Scientist: The target is the protein component of ribonuclease P from Alphaproteobacteria. Where is the site?

Colleague: On its helices and a loop near the C-terminus. All structures and binding effects here are model predictions, not experimental findings.

Scientist: The target sequence is MLTTLRQRREFLRLASQGRKVAMPGLVLQAAPTLAQKKTGLQPSGQHNTPQQNAPQIRVGFTASKKVGNAVARNRAKRRLRALAADIIGRHGQKGTDYVLIARAQTNERKLADLQKDLCMALSKLSLWRDE

The starting nanobody, numbered sequentially rather than by an antibody scheme, is QVQLVESGGALVQPGGSLRLSCAASGFTSPIIFMRWYRQAPGKEREWVAGMNVLIDRTSYEDSVKGRFTISRDDARNTVYLQMNSLKPEDTAVYYCNVHAGRDYWGQGTQVTVSS

Folding the sequences together gives this model.
């Protein structure tokens, strides 16, 4: 399921440690989700169990200052959220954090071209999950 | 109104070939994916082959690689599944799926591989 990245430190982690690709209408950054603290204990006398946390997809959204004022940046982020729900939710590699960054061209680019940008970005980073 | 119409299902002998078609019409949102699924009696529907039409990427379930080929007629929004070297295990109802903002499903076409 898609979860929204909200904290500044998570955006900074992906910017510094993530892989990235720039497309005409967006920039995609990605990194594996950091392991969360486990709350479960291994039962006494049993073999280790497989990973207990379900793999998740987390996506953050931001906009370059070149996009424009707050209204323009919010519109660009709204467009990118719709893309993430439609494409990353279904075809993005699980257990991965993503950041989509709006660019100057994001608001003027046709929906189909933005969709192509995101699909290509996932493919270039080897994060495209087939059915 | 959106319509997906599959055709080409038939009875065929093992080792034979068959070509399925799916004609897509009435879409107002961009088509992103065109896919084939199949469902054998008593089994869950399984993905067979798919195409991301925006980047021309095709992919196949392992058991059909090298035997099945997905292709598209861009001018007509029609997707095909060429099925070669058919086996009894390929017997199923084959469904077309198109993703354009949401998933749309056809009614299915029966493929039977039997002596």
């Amino acid at each position: 399921m898609l979860t929204t990245l909200r904290q500044r430190r998570e955006f900074l982690r992906l910017a510094s440690q993530g892989r990235k690709v720039a497309m005409p209408g967006l920039v995609l950054q990605a990194a594996p989700t950091l392991a969360q603290k486990k709350t479960g204990l291994q039962p006494s006398g049993q073999h280790n169990t497989p990973q207990q946390n379900a793999p998740q997809i987390r996506v953050g959204f931001t906009a370059s200052k070149k996009v424009g004022n707050a209204v323009a940046r919010n519109r660009a982020k709204r467009r990118l959220r719709a893309l993430a729900a439609d494409i990353i939710g279904r075809h993005g590699q699980k257990g991965t954090d993503y950041v989509l960054i709006a660019r100057a061209q994001t608001n003027e680019r046709k929906l189909a071209d933005l969709q192509k940008d995101l699909c290509m970005a996932l493919s270039k980073l080897s994060l495209w999950r087939d059915e | 109104q959106v319509q997906l119409v599959e055709s080409g299902g038939a009875l065929v002998q093992p080792g034979g070939s068959l070509r399925l078609s799916c004609a897509a019409s009435g879409f107002t949102s961009p088509i992103i994916f065109m896919r084939w699924y199949r469902q054998a009696p008593g089994k869950e529907r399984e993905w067979v082959a798919g195409m991301n039409v925006l980047i021309d990427r095709t992919s196949y379930e392992d058991s059909v690689k090298g035997r099945f080929t997905i292709s598209r007629d861009d001018a007509r929004n029609t997707v095909y599944l060429q099925m070669n070297s058919l086996k009894p295990e390929d017997t199923a109802v084959y469904y077309c799926n198109v993703h354009a903002g949401r998933d749309y499903w056809g009614q299915g076409t029966q493929v039977t591989v039997s002596s």

The first variant is P30→T + I32→T in the binder's CDR1 with N52→Y + T58→I in CDR2. The start has no reliable pose to read contacts from. Does this make it stickier?

Colleague: Yes, it's predicted to be stickier and becomes the working design. Y52 lies against the target's H91 and W128, T30 meets A112, T32 grazes Q115, and I58 makes no lasting contact. Tyrosine plausibly suits those ring-shaped neighbors, though no mutation can take sole credit.

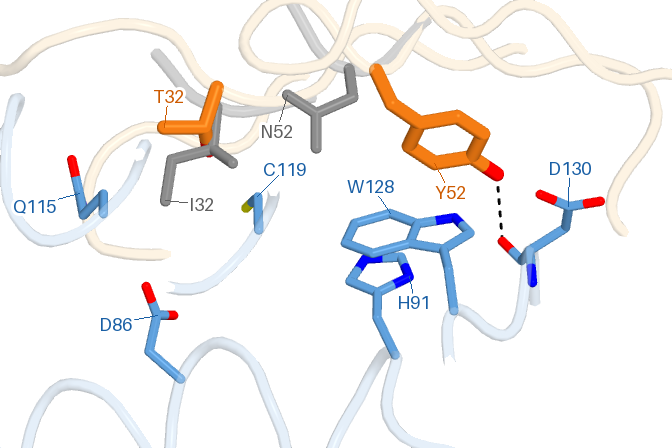
N52→Y + I32→T near target H91, Q115 and W128, with old side chains gray, new ones orange and target residues blue. Only one of the repeated predictions is pictured each time, with dashes for its possible hydrogen bonds; the text follows the consensus of the predictions, so the two can differ.

Scientist: The binder's F33 rests on target H91, C119 and W128, and its H99, in CDR3, packs and hydrogen-bonds with D86. Is it a worse binder after F33→S + H99→K?

Colleague: No, it's predicted to bind better, and both carry forward. S33 has no steady partner, while K99 forms a salt bridge with D86, despite the positive R90 nearby. The binder's R35 and Y37 also pick up target E131, and its I55 reaches S123. Losing the bulky ring may let the surfaces settle together.

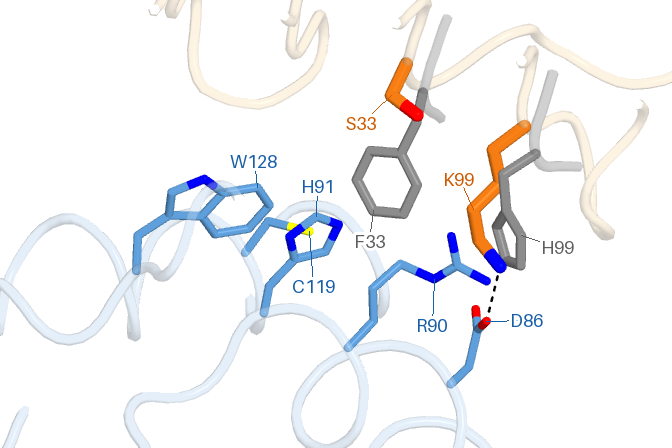
H99→K + F33→S with target D86, R90, H91, C119 and W128.

Scientist: In CDR2, Y52 now contacts target H91, W128 and D130 and hydrogen-bonds to D130's backbone. S59 also hydrogen-bonds to D130. Which binds more tightly, Y52→F + S59→K or the working design?

Colleague: The working design, by a wide predicted margin. The variant has no dependable pose. Phenylalanine lacks the hydroxyl for that backbone bond, and lysine may be too long at 59.

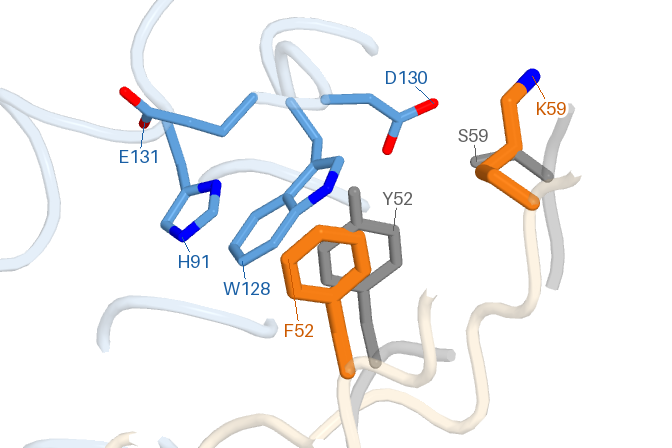
Y52→F + S59→K beside target H91, W128 and D130.

Scientist: The binder's R35 pairs with target E131 and sits near R90. Its R57 and S59 engage D130, and its D103 pairs with R90. Is R35→D + R57→W + S59→R + D103→Q bad news for binding?

Colleague: Yes, very bad news in the prediction, with no credible pose left. Removing three salt bridges at once probably spoils the charge match.

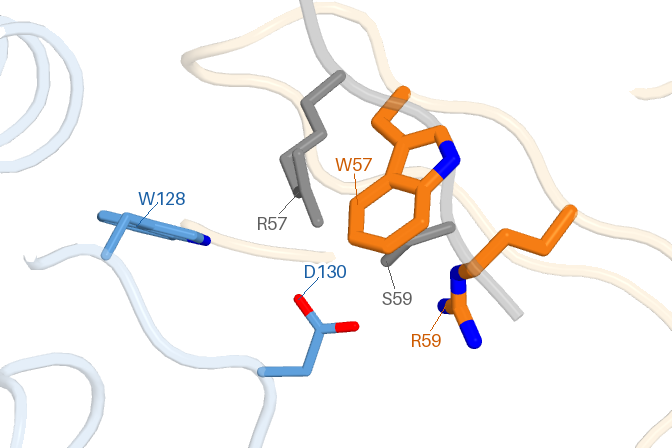
R57→W + S59→R near target W128 and D130.

Scientist: Does R35→V + S59→E make it stickier? That replaces R35's salt bridge to target E131 and S59's hydrogen bond to D130.

Colleague: No, it's predicted to be much less sticky, and its placement is uncertain. Valine can't pair with E131, and glutamate would likely bring negative charge up against D130.

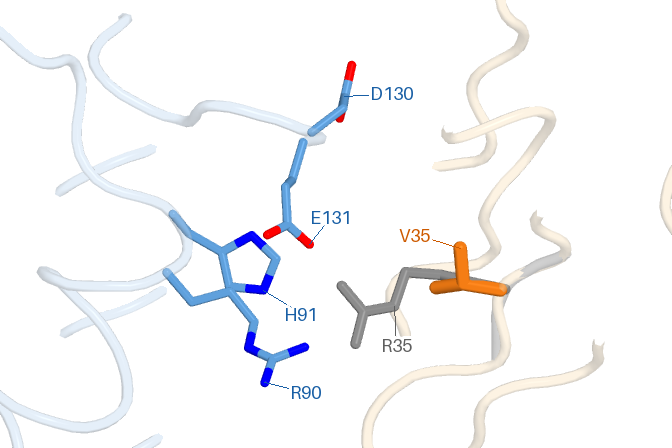
R35→V laid onto the working design's pose, near target R90 and E131.

Scientist: Is it a worse binder after R35→Y + R57→S? Those arginines pair with target E131 and D130, respectively.

Colleague: Yes, predicted binding is far worse, without a trustworthy pose. The target's acidic loop loses two positive partners, which may explain it.

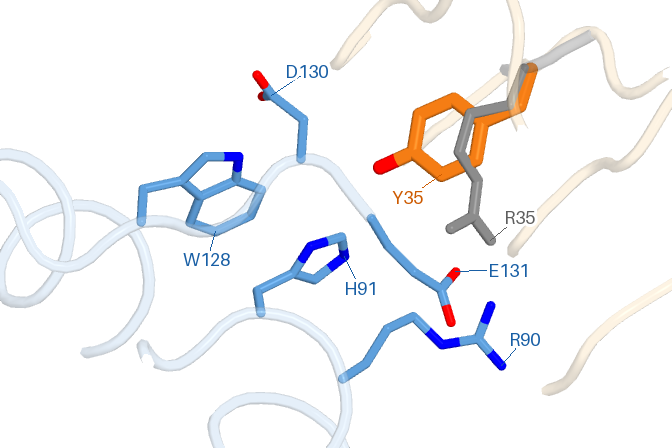
R35→Y laid onto the working design's pose, near target R90, H91 and E131.

Scientist: S59→G + K99→Y changes the residues that bond with target D130 and D86. Does this variant or the working design bind more tightly?

Colleague: The working design is predicted to, by a lot. The variant shifts position. G59 has no steady contact, Y99 lies on D86 and hydrogen-bonds to A82's backbone, and the binder's T30 and T32 meet L111. Meanwhile its Y37, W47 and Y52 let go of E131, D130 and W128, respectively. The new contacts apparently don't make up for a looser hold on the loop.

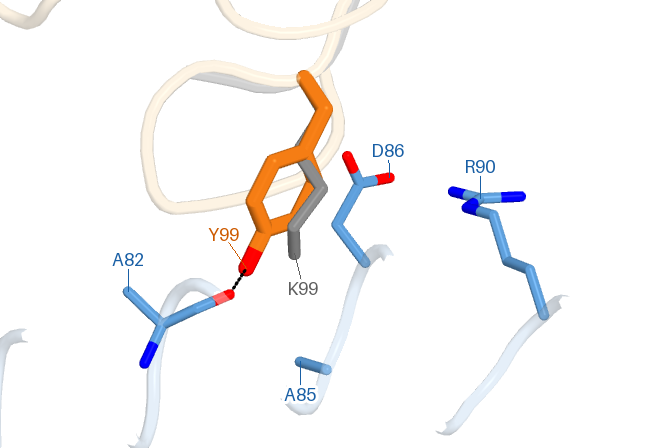
K99→Y near target A82 and D86, with the old binder laid onto the new pose.

Scientist: Y52 sits against target H91, W128 and D130, and its CDR2 neighbor I55 against C119, M120, S123 and W128. K99 and D103 pair with D86 and R90. Is Y52→K + I55→Q + K99→H + D103→E bad news?

Colleague: Yes, predicted binding falls steeply and no clear pose emerges. Polar replacements at 52 and 55 probably fit poorly against the largely nonpolar patch around W128, though the CDR3 mutations could contribute.

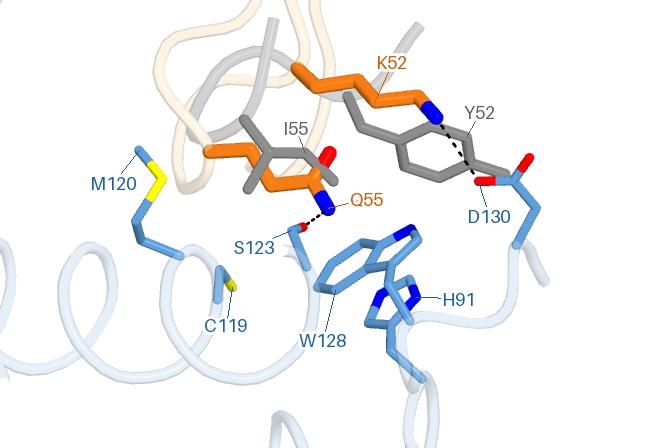
I55→Q + Y52→K near target H91, C119, M120 and W128.

Scientist: Does Y52→Q + L54→I + R57→N + D103→Q make it stickier? L54, in CDR2, rests on target Q115, K116 and C119. Y52 contacts H91, W128 and D130, while R57 and D103 pair with D130 and R90.

Colleague: No, far less sticky by prediction, with no settled pose. Amides replace an aromatic ring and two charges, likely weakening both packing and attraction. The effect of isoleucine can't be separated out.

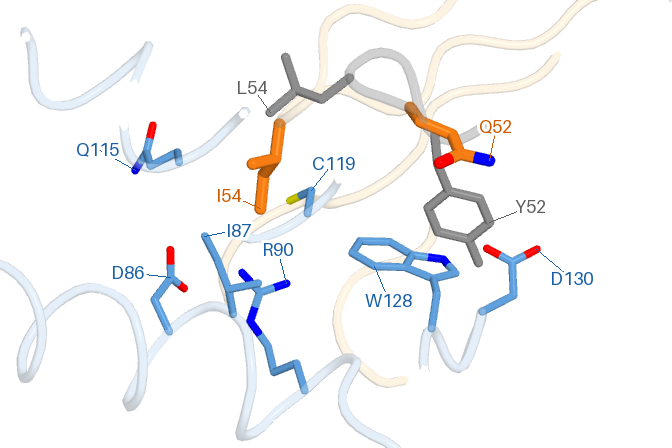
Y52→Q + L54→I near target Q115, C119, W128 and D130.

Scientist: Is it a worse binder after R35→Q + Y52→M, which replaces the partner of target E131 and the ring against H91 and W128?

Colleague: Yes, it's expected to bind much worse and can't be placed reliably. Glutamine is uncharged, and methionine, though hydrophobic, offers neither a flat ring nor a hydroxyl. Either loss could matter.

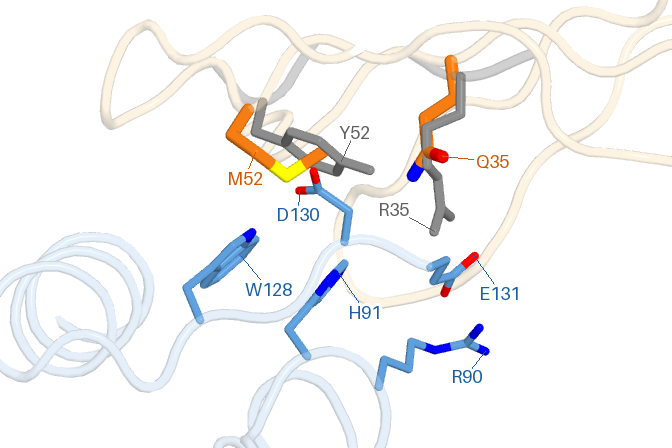
Y52→M + R35→Q near target H91, W128, D130 and E131.

Scientist: I55 fits against target C119, M120, S123 and W128, and R57 pairs with D130. Which binds more tightly, I55→V + R57→K or the working design?

Colleague: The working design is predicted to be far ahead. Both mutations are conservative, yet the pose becomes uncertain. Valine may underfill the patch, or lysine may lack the reach and forked hydrogen bonding of arginine.

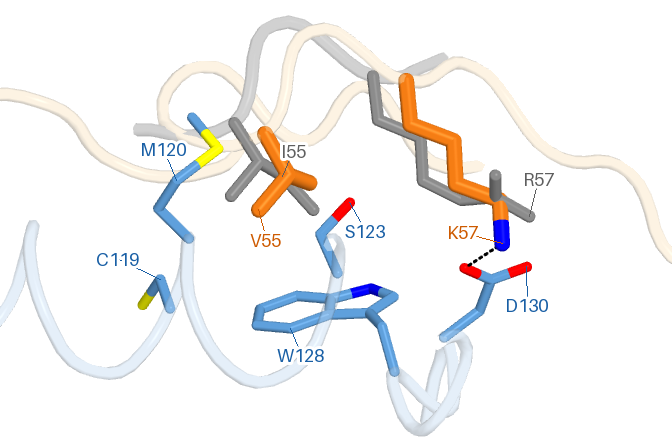
I55→V + R57→K with target C119, M120, W128 and D130.

Scientist: L54 contacts target Q115, K116 and C119, and S59 hydrogen-bonds to D130. Is L54→F + S59→A bad news?

Colleague: No, it's predicted to be good news, and this becomes the working design. F54 touches the same three residues, perhaps covering the helix more fully. A59 simply rests against D130, so serine's hydrogen bond seems dispensable here. Either mutation could supply the gain.

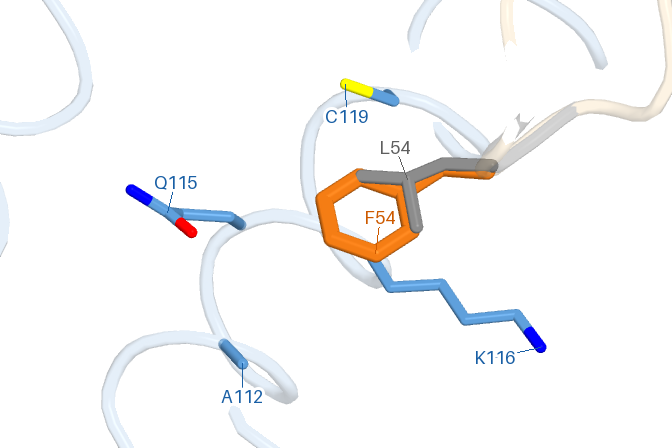
L54→F against target Q115, K116 and C119.

Scientist: Does F54→I + R57→Y make it stickier? That changes the ring on target Q115, K116 and C119 and the arginine paired with D130.

Colleague: No, it's modelled as much less sticky, with no convincing pose. Tyrosine can't keep the salt bridge, and isoleucine, branched close to the backbone, may cover the helix less well.

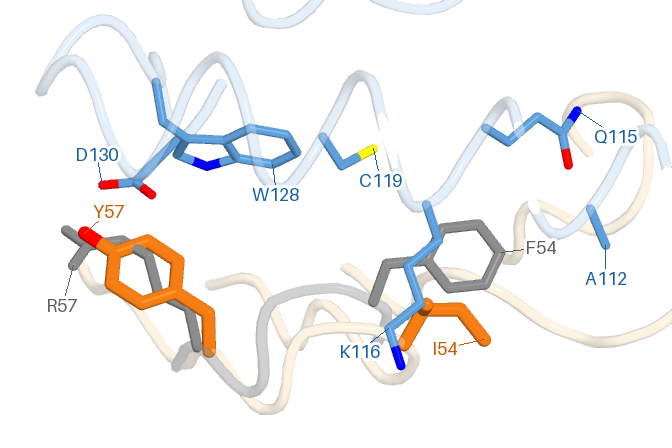
R57→Y + F54→I laid onto the working design's pose, near target Q115, C119 and D130.

Scientist: S33 has no steady contact, and K99 pairs with target D86 close to R90. Is it a worse binder after S33→A + K99→H?

Colleague: No, predicted binding is about the same, so the working design stays. A33 also lacks a steady partner, H99 hydrogen-bonds to D86, and the binder's R35 gains a hydrogen bond to H91. This suggests the salt bridge at 99 isn't essential, and that the earlier gain may owe more to removing F33.

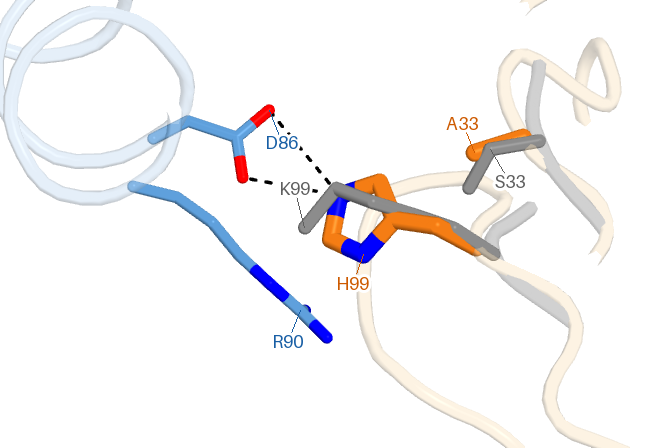
K99→H + S33→A with target D86 and R90.

Scientist: With F54 on target Q115, K116 and C119, and R57 paired with D130, which binds more tightly, F54→Y + R57→S or the working design?

Colleague: The working design, by a large predicted gap. The variant finds no reliable pose. Tyrosine keeps the ring, so suspicion falls on the lost arginine, though the added hydroxyl could also hurt.

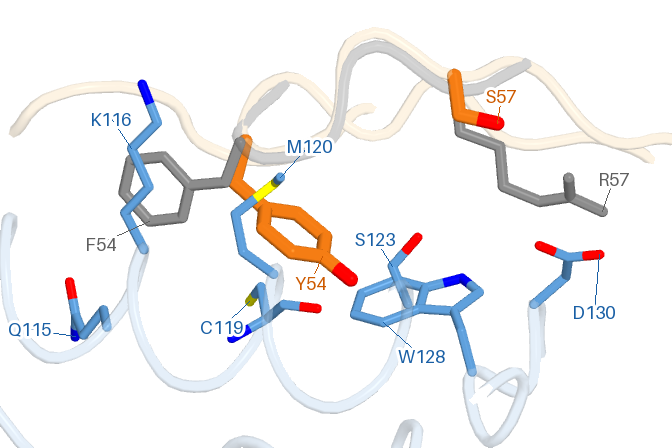
F54→Y + R57→S laid onto the working design's pose, near target Q115, K116, C119 and D130.

Scientist: R35 now lies against target R90, without its E131 salt bridge. Y52 still contacts H91 and W128 and bonds to D130's backbone. Is R35→Y + Y52→F bad news?

Colleague: Yes, the prediction is far worse, with no dependable pose. The missing hydroxyl at 52 is again a suspect. R35's contacts don't clearly explain why replacing it would hurt.

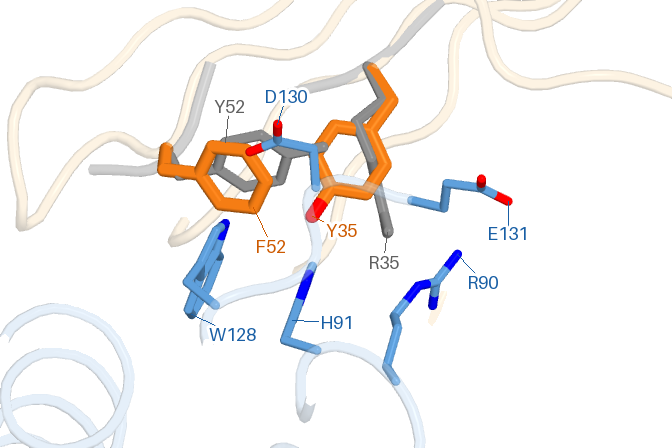
Y52→F + R35→Y laid onto the working design's pose, near target R90, H91, W128 and D130.

Scientist: Which design is best overall?

Colleague: The one carrying P30→T + I32→T + F33→S + N52→Y + L54→F + T58→I + S59→A + H99→K. It's predicted to bind far better than the start, though its interface is only moderately certain.

Its sequence is QVQLVESGGALVQPGGSLRLSCAASGFTSTITSMRWYRQAPGKEREWVAGMYVFIDRIAYEDSVKGRFTISRDDARNTVYLQMNSLKPEDTAVYYCNVKAGRDYWGQGTQVTVSS

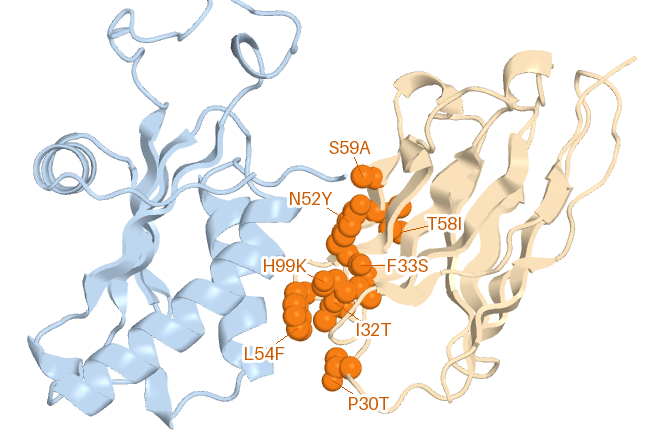
The whole final complex, with the target pale blue, the binder pale orange and side chains that differ from the start as orange spheres.

Scientist: So what does this target want from a binder?

Colleague: The predictions favor a CDR2 that combines packing with polar bonds: tyrosine at 52 against target H91, W128 and D130, phenylalanine at 54 on Q115, K116 and C119, isoleucine at 55 by M120 and W128, and arginine at 57 paired with D130. Around that core, they favor small residues at 33 and 59, lysine or histidine at 99 facing D86, and aspartate at 103 opposite R90. The binder's R35 and framework Y37 also meet R90, while its W47 rests on D130 and E131.

They disfavor long charged residues at 59, tyrosine at 99, and replacing R35, Y52, I55 or R57. Every mutation comes with others, though, so these are patterns across variants, and no single position is proven essential.